# Reading a nanobody interface on ribosomal protein bL12

The starting design is a 122-residue nanobody (VHH) modelled against large ribosomal subunit protein bL12. All structures, and the effects of all sequence changes, are computed rather than measured.

Target sequence: MSVLDLHELVKTLEKKFGVSAAAVAAAPAAGAGVGEAAEEKSLFTVELSSAGEQKIAIIKVVKEILGLGLKEAKDLVDAAPSVIKKDVKKEEAEELKKKIETAGGKVTLK

Starting design: QVQLQESGGGLVQAGGSLRLSCAASGSISSDNTMGWYRQAPGKEREFVATISSDGDTKYADSVKGRFTISRDNAKNTVYLQMNSLKPEDTAVYYCAVKLLIPYRGGYEYAYWGQGTQVTVSS

This is the structural model for those sequences.
């Protein structure tokens, strides 16, 4: 075990926002804390964090995005925070985020 | 496909406790998230607490420290222990189970119970 300072543990708690605590300590990952923080994720999970006051508009957008029936879209929105799409490329994730936010919702990209 | 049955609601005085239960039956993948939501008259349904099949929990700020969510994975049953109840906790409490649907990019689909009334008198 190379030098592992206490501050790295605190930063792990703070970066829970972007990464669950899935420690991938594969043998080649000795350079932790420098390169990984700089690398962009290639795939994102789009989560509806809140429908806000514009719930009907959000339901319509989600229905259109996913091709769902009205009941299924409403059920997804009512259960926010809910995953809308998993493992999408950054460009699509940003497009979905923009559509939902334009309608008044809140989105978290993970 | 999936059916949810809540129980344990009722009338309780402020400061009291209730324990809600919700059993899920049907075609339920082992990797799921169960939770509780509530809706007071004239208000939007709001998030209360969730627990993943791995045991990870989330709580709304308004209930942290007073409510505890737990689950029995073998029975697909989720529980909500509600302590130090306040009149503002009065609502219909809905159970939900969220399954990851693997097509159209993988989205969470929620199944809902019919709800159980919790009334906290002052």
């Amino acid at each position: 075990m190379s030098v592992l300072d206490l501050h790295e543990l605190v930063k792990t708690l703070e970066k829970k926002f972007g990464v669950s605590a899935a420690a991938v300590a594969a043998a080649p990952a000795a350079g932790a804390g420098v390169g990984e923080a700089a690398e962009e994720k290639s795939l994102f999970t789009v989560e509806l964090s809140s429908a806000g006051e514009q719930k009907i508009a959000i339901i319509k957008v989600v229905k259109e995005i996913l091709g769902l029936g009205l009941k299924e879209a409403k059920d997804l929105v009512d259960a926010a925070p809910s995953v809308i799409k998993k493992d999408v490329k950054k460009e699509e994730a940003e497009e979905l985020k923009k559509k939902i936010e334009t309608a008044g919702g809140k989105v978290t990209l993970k | 496909q999936v059916q949810l049955q809540e129980s344990g609601g009722g009338l309780v005085q402020a400061g009291g406790s209730l324990r809600l239960s919700c059993a899920a039956s049907g075609s339920i993948s082992s990797d799921n998230t169960m939770g509780w939501y509530r809706q007071a008259p004239g208000k939007e349904r709001e998030f209360v607490a969730t627990i993943s099949s791995d045991g990870d929990t989330k709580y709304a700020d308004s209930v942290k420290g007073r409510f505890t969510i737990s689950r029995d994975n073998a029975k697909n049953t989720v529980y909500l222990q509600m302590n130090s109840l306040k009149p503002e906790d009065t609502a219909v409490y809905y159970c939900a189970v969220k399954l990851l649907i693997p097509y159209r990019g993988g989205y969470e689909y929620a199944y809902w119970g019919q709800g159980t009334q919790v009334t906290v008198s002052s």

Numbering runs sequentially along each chain, not by an antibody scheme.

The binder's CDR3 loop makes most of the contacts. Its G105, G106 and E108 pair backbone to backbone with a target strand at K86 and V83. Its Y107 rests on a hydrophobic patch formed by the target's L66, L68, L76 and I84, while Y109 reaches the target's helical residues E72 and D75. The framework also takes part: Y37, F47 and W112 lie against the target between D75 and P81.

Each candidate is made from the current lead, the best design so far, and compared with it. Swaps are always in the binder.

## 1. Y107L

Would Y107L be expected to raise or lower binding to the target?

Result: Lower it, most likely.

The CDR3 tyrosine covers the target's L66, L68, L76 and I84. Leucine is also hydrophobic, but is shorter and branched. This candidate has no reliable pose, so its contacts cannot explain the decline. The starting design remains the lead.

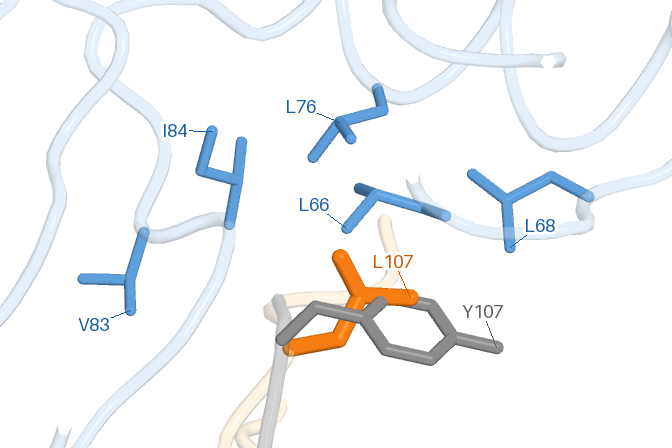
Y107L beside the target's L66, L68, L76 and I84, with the old side chain gray, the new one orange and target residues blue. Throughout, dashed lines are the polar contacts of just the one model drawn; the description keeps to bonds found in a majority of the models.

## 2. R104K

If we introduce R104K, should we expect the binder to improve?

Result: No, expect no meaningful change.

In CDR3, arginine hydrogen-bonds to the backbone of the target's L66 and G67. Lysine drops the G67 bond, but keeps the one to L66 and rests against that residue. One long, positive side chain seems to stand in for the other. R104 stays.

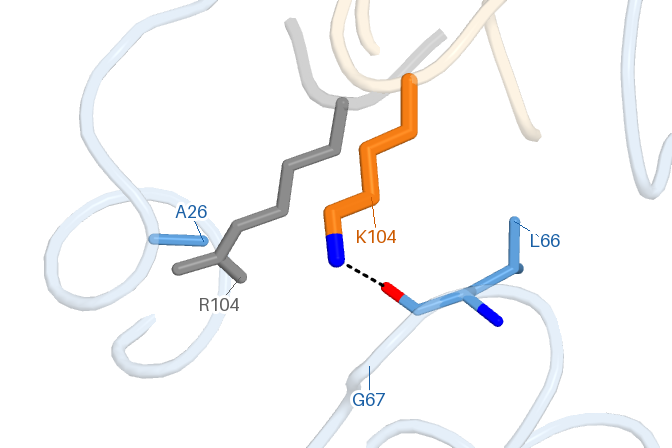
R104K near the target's L66 and G67, with the old binder laid onto the new pose.

## 3. Y109R

Does Y109R weaken or strengthen predicted binding?

Result: It strengthens it by a large margin.

The CDR3 tyrosine lies against the target's E72 and hydrogen-bonds to D75. Arginine only grazes E72, while the binder's neighbouring A110 settles onto D75. A positive charge plausibly suits this acidic helix, though these sparse contacts do not account for so large a gain. This candidate becomes the current lead.

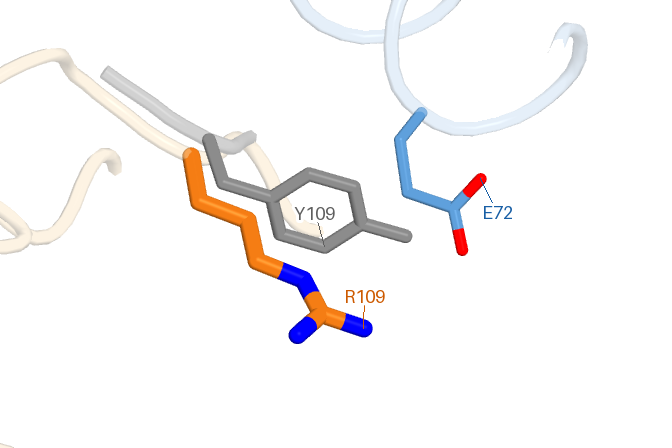
Y109R near the target's E72, with the old binder laid onto the new pose.

## 4. Y107D

Can I order Y107D without expecting to lose binding?

Result: Yes, predicted binding holds steady.

In the current lead, Y107 touches the target's L66, L68 and I84. Aspartate keeps L66 and I84 but loses L68. A charge is usually unwelcome on a hydrophobic patch, so the tolerance suggests that the ring is dispensable in this background. The lead keeps Y107.

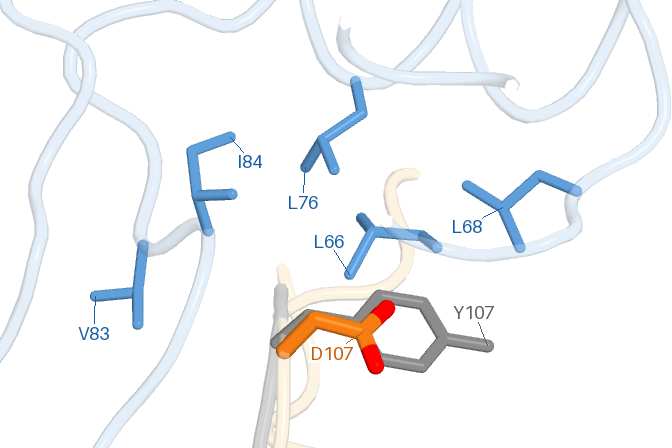
Y107D among the target's L66, L68 and I84.

## 5. K98R and Y107F

Should K98R with Y107F be considered a gain-of-binding variant?

Result: No, it is predicted to lose binding.

K98, in CDR3, hydrogen-bonds to the backbone of the target's A79 and P81. Arginine loses the A79 bond and adds contact with S82. Phenylalanine, lacking only tyrosine's hydroxyl, still touches the target's L66, L68 and I84. The lost bond may matter, but neither swap is tested alone. Both are dropped.

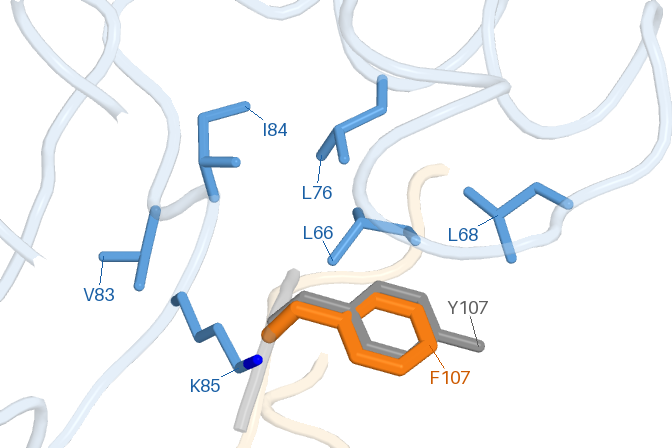
Y107F against the target's L66, L68 and I84.

## 6. A110G

If A110G were adopted, would it be worth keeping for binding?

Result: No, predicted binding declines.

Alanine's methyl group, near the end of CDR3, rests on the target's D75. Glycine hardly reaches it, and the binder's W112 loses D75 too. The binder's R109 gains a salt bridge to D75 but also nears the target's positive K71. Removing the methyl probably loosens the fit and makes the loop more flexible. A110 stays.

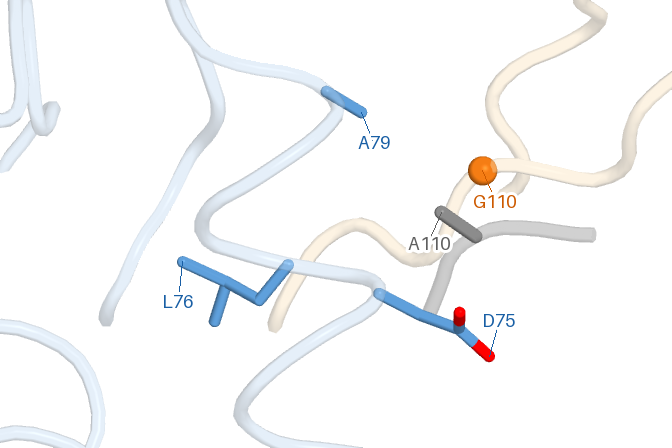
A110G beside the target's D75, L76 and A79.

## 7. G105N

Relative to the current lead, would G105N be expected to raise or lower binding?

Result: Neither; binding would likely be unchanged.

This CDR3 glycine forms a backbone-to-backbone hydrogen bond with the target's K86. Asparagine gives that up and leans on the target's K85 instead, apparently an even trade. The lead keeps G105.

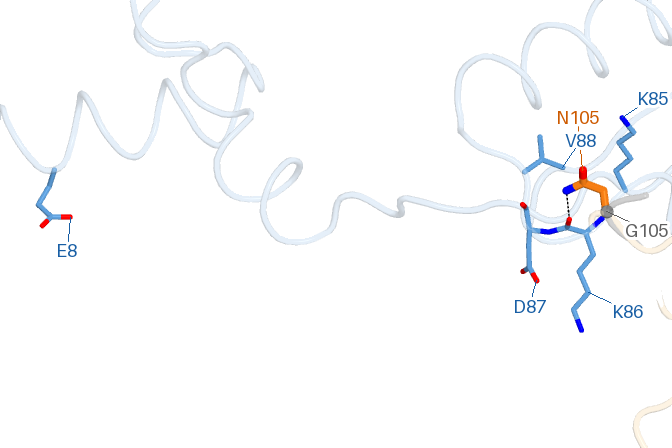
G105N near the target's K85 and K86.

## 8. S53D

Should we expect S53D to improve the binder?

Result: No, expect essentially no change.

Position 53 lies in CDR2, and neither serine nor aspartate makes lasting contact with the target. The added negative charge seems to have no partner to attract or repel. The swap is not kept.

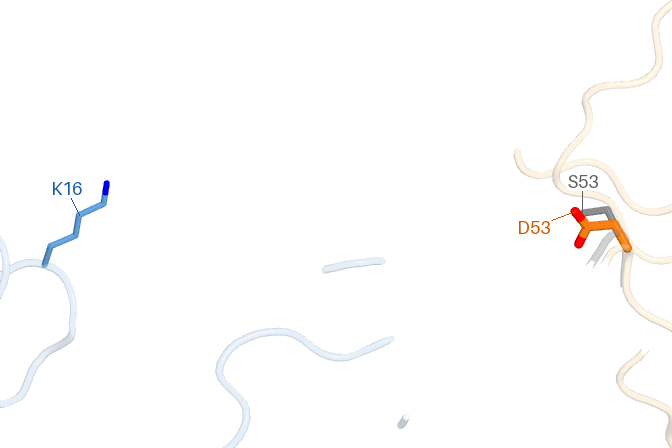
S53D with the target's K16.

## 9. L99A and E108A

Do L99A and E108A together weaken or strengthen predicted binding?

Result: They weaken it sharply.

CDR3 position 99 has no consistent target contact before or after. E108 lies against the target's V83 and hydrogen-bonds to its backbone, whereas alanine only brushes L76, V83 and I84. The binder's G105 also loses the target's K86, and its Y107 loses I84. New contacts, including a salt bridge from the binder's D31 to K86, do not compensate.

Weaker anchoring on the strand is plausible, but L99 could also support the loop's shape, so the blame cannot be assigned. Neither swap is kept.

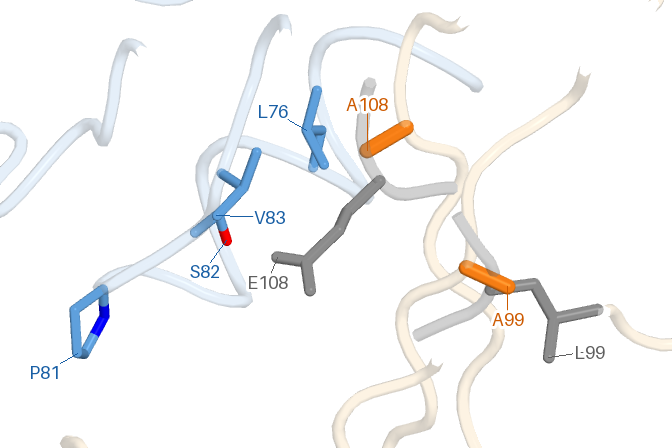
E108A and L99A, with the target's L76, P81, S82 and V83.

## 10. G105Y

Can I order G105Y and expect to keep binding?

Result: No, binding likely drops.

Glycine's backbone bond to the target's K86 disappears, and tyrosine scarcely touches K85. Asparagine lost the same bond without penalty, so the trouble may be a bulky ring that offers little in return. G105 stays.

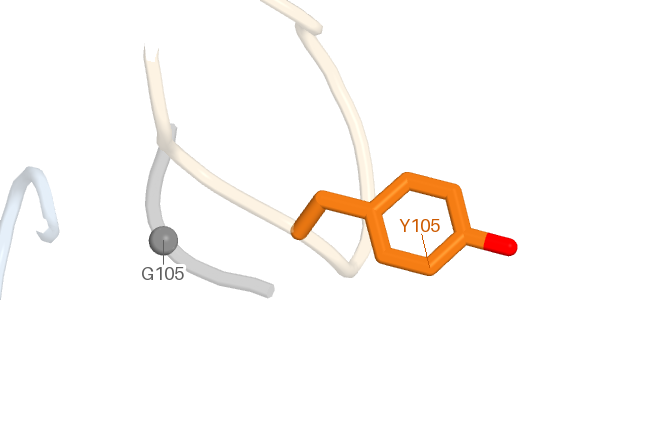
G105Y, with the old binder laid onto the new pose and no target residue close enough to draw.

## 11. R104H

Should R104H be considered a gain-of-binding variant?

Result: No, it is predicted to be neutral.

The lead's arginine hydrogen-bonds to the backbone of the target's L66. Histidine, shorter and mostly uncharged, makes only glancing contact with L66 and K85. Together with the lysine result, this suggests that position 104 contributes little. R104 stays.

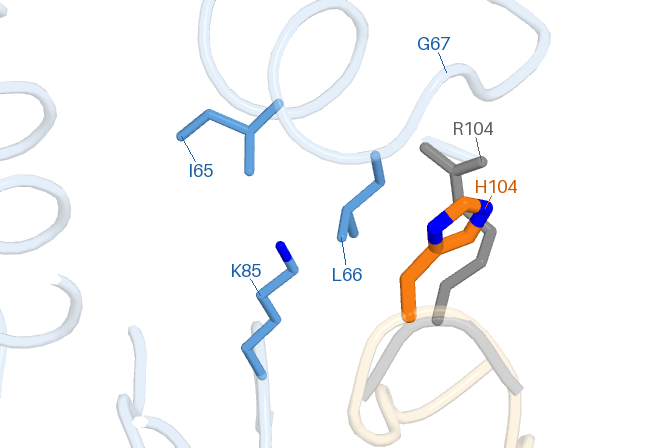
R104H near the target's L66, G67 and K85.

## 12. G105D

Would G105D be worth keeping for binding purposes?

Result: No, binding is expected to decline.

Like asparagine, aspartate trades the backbone bond to the target's K86 for contact with K85. The two are similar in size, which points to the charge, even though nearby lysines might be expected to welcome it. The contacts do not explain the difference. The lead is unchanged.

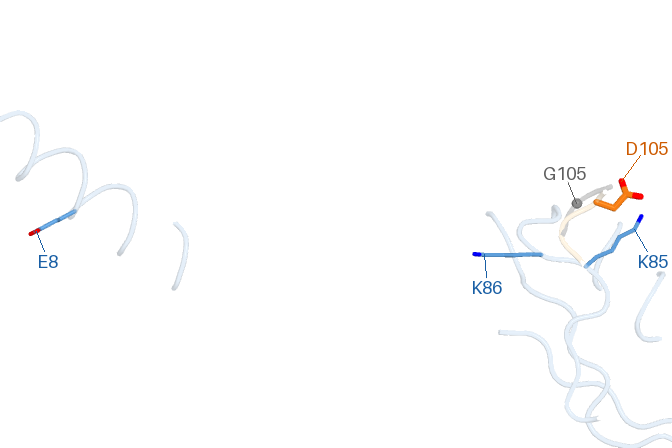
G105D near the target's E8, K85 and K86.

## 13. Y103G

Would Y103G be expected to raise or lower binding?

Result: Raise it, most likely.

Neither residue makes sustained contact with the target, so the contacts offer no explanation. Glycine permits backbone angles that tyrosine disfavors, and may let CDR3 turn more comfortably. This candidate becomes the current lead, carrying Y109R and Y103G.

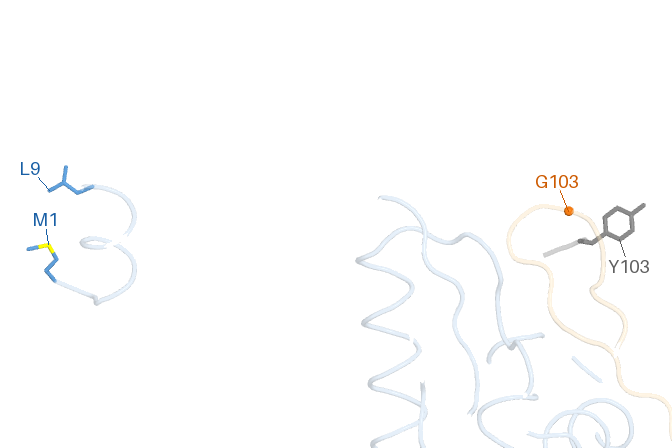
Y103G with the target's M1 and L9.

## 14. K58R and E108I

If we introduce K58R and E108I, should we expect the binder to improve?

Result: No, expect a decline.

In CDR2, arginine keeps lysine's salt bridge to the target's E47, stays near the like-charged K110 and adds contact with P81. Isoleucine replaces glutamate's hydrogen bonds to the target's V83 with a backbone bond to I84, and nestles against L76, V83 and I84.

The pose shifts, however. The binder's Y107 loses the target's L66 and I84, and its G105 loses K86. These losses may outweigh the new packing, though this candidate cannot separate the swaps. Both are dropped.

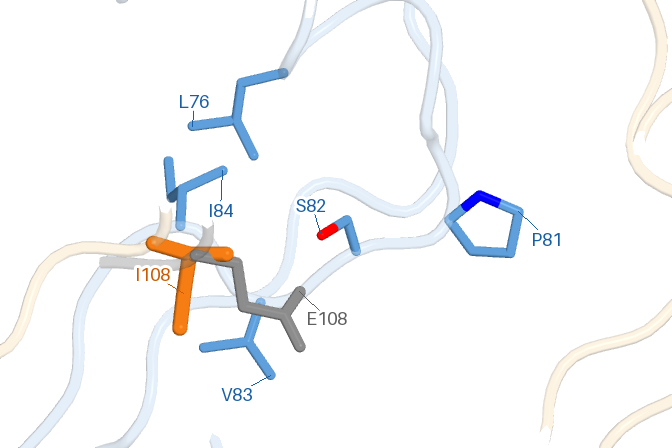
E108I against the target's L76, V83 and I84.

## 15. L100W and Y107L

Does L100W with Y107L weaken or strengthen predicted binding?

Result: It weakens it greatly.

In the lead's CDR3, L100 rests on the target's V83 and K86, and Y107 on L66, L68 and I84. The candidate yields no dependable pose to inspect. Tryptophan may crowd the strand, but Y107L was already unfavorable in the starting design, so the shares are unknown. Neither is kept.

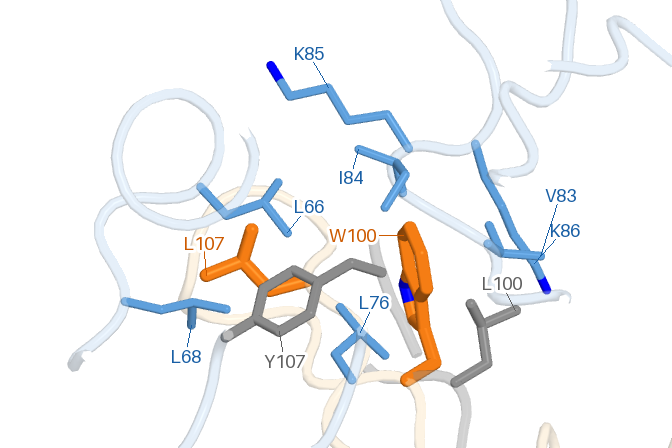
Y107L and L100W, with the target's L66, L68, V83, I84 and K86.

## 16. E108I

Can I order E108I alone without expecting to lose binding?

Result: No, binding likely falls.

Isoleucine again contacts the target's L76, V83 and I84, but glutamate's hydrogen bonds to V83 are gone. The binder's L100 and G105 lose the target's K86, and its Y107 loses L66, although its D31 gains a salt bridge to K86. Isoleucine seems to suit the hydrophobic surface while unsettling its own neighbours. The lead keeps E108.

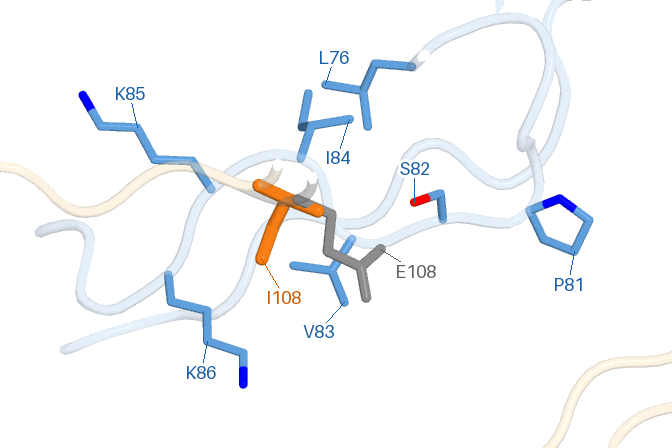
E108I beside the target's L76, V83, I84 and K86.

## 17. Y107V and E108I

Should Y107V with E108I be considered a gain-of-binding variant?

Result: Yes, it is predicted to gain binding.

Valine keeps tyrosine's contacts with the target's L66 and L68, and touches K85 instead of I84. Isoleucine covers the target's L76, V83 and I84, and exchanges the V83 hydrogen bonds for a backbone bond to I84. The binder's G105 loses the target's K86, but its D31 forms a salt bridge there and its R104 bonds to the L66 backbone.

E108I alone sets this same lead back, so valine makes the difference when isoleucine is present; Y107V alone is untested. Perhaps the compact valine leaves room for isoleucine, and both β-branched residues favor an extended backbone. This candidate becomes the current lead.

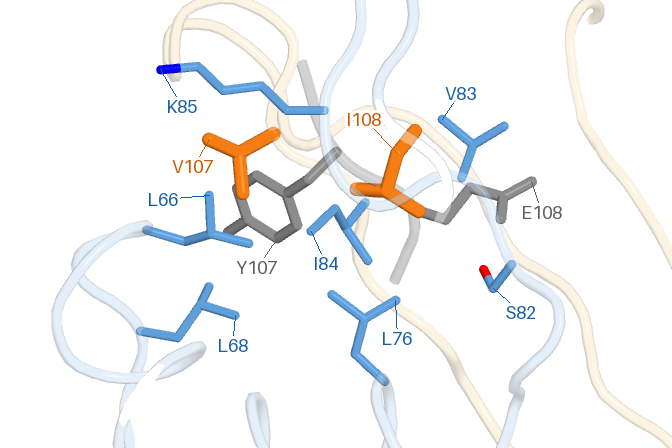
E108I and Y107V against the target's L66, L68, L76, V83, I84 and K85.

## The overall best design

Candidate 17 is the best, carrying Y103G, Y107V, E108I and Y109R. It is predicted to bind far better than the starting design, with a confidently modelled interface.

Final design: QVQLQESGGGLVQAGGSLRLSCAASGSISSDNTMGWYRQAPGKEREFVATISSDGDTKYADSVKGRFTISRDNAKNTVYLQMNSLKPEDTAVYYCAVKLLIPGRGGVIRAYWGQGTQVTVSS

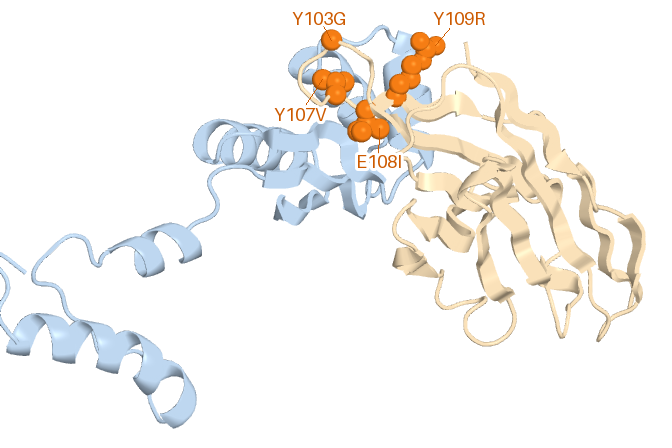
The whole final complex, with the target pale blue, the binder pale orange and side chains that differ from the start as orange spheres.

## What this target wants from a binder

The predictions favor a CDR3 that follows the target's strand from V83 to K86 and covers the adjacent patch of L66, L68 and L76. Binder positions 107 and 108 fare best as a branched hydrophobic pair, valine then isoleucine, with backbone bonds from I108 and G106 to the strand.

At the target's acidic helix, they favor arginine at binder position 109, which finally forms a salt bridge with E72, and alanine over glycine at 110. Glycine is preferred to tyrosine at 103, despite making no steady contact. Position 104 tolerates lysine or histidine, and 53 tolerates aspartate.

The binder's Y37, F47, K98 and W112 hold the target from D75 to S82, while its D31 and K58 pair with the target's K86 and E47. None of these is tested individually.

The predictions argue against leucine at 107, tyrosine or aspartate at 105, glycine at 110, and isoleucine at 108 while 107 is still tyrosine. L99A, E108A, L100W, K98R, Y107F and K58R appear only in unfavorable pairs, so they call for caution, although their separate effects are unknown.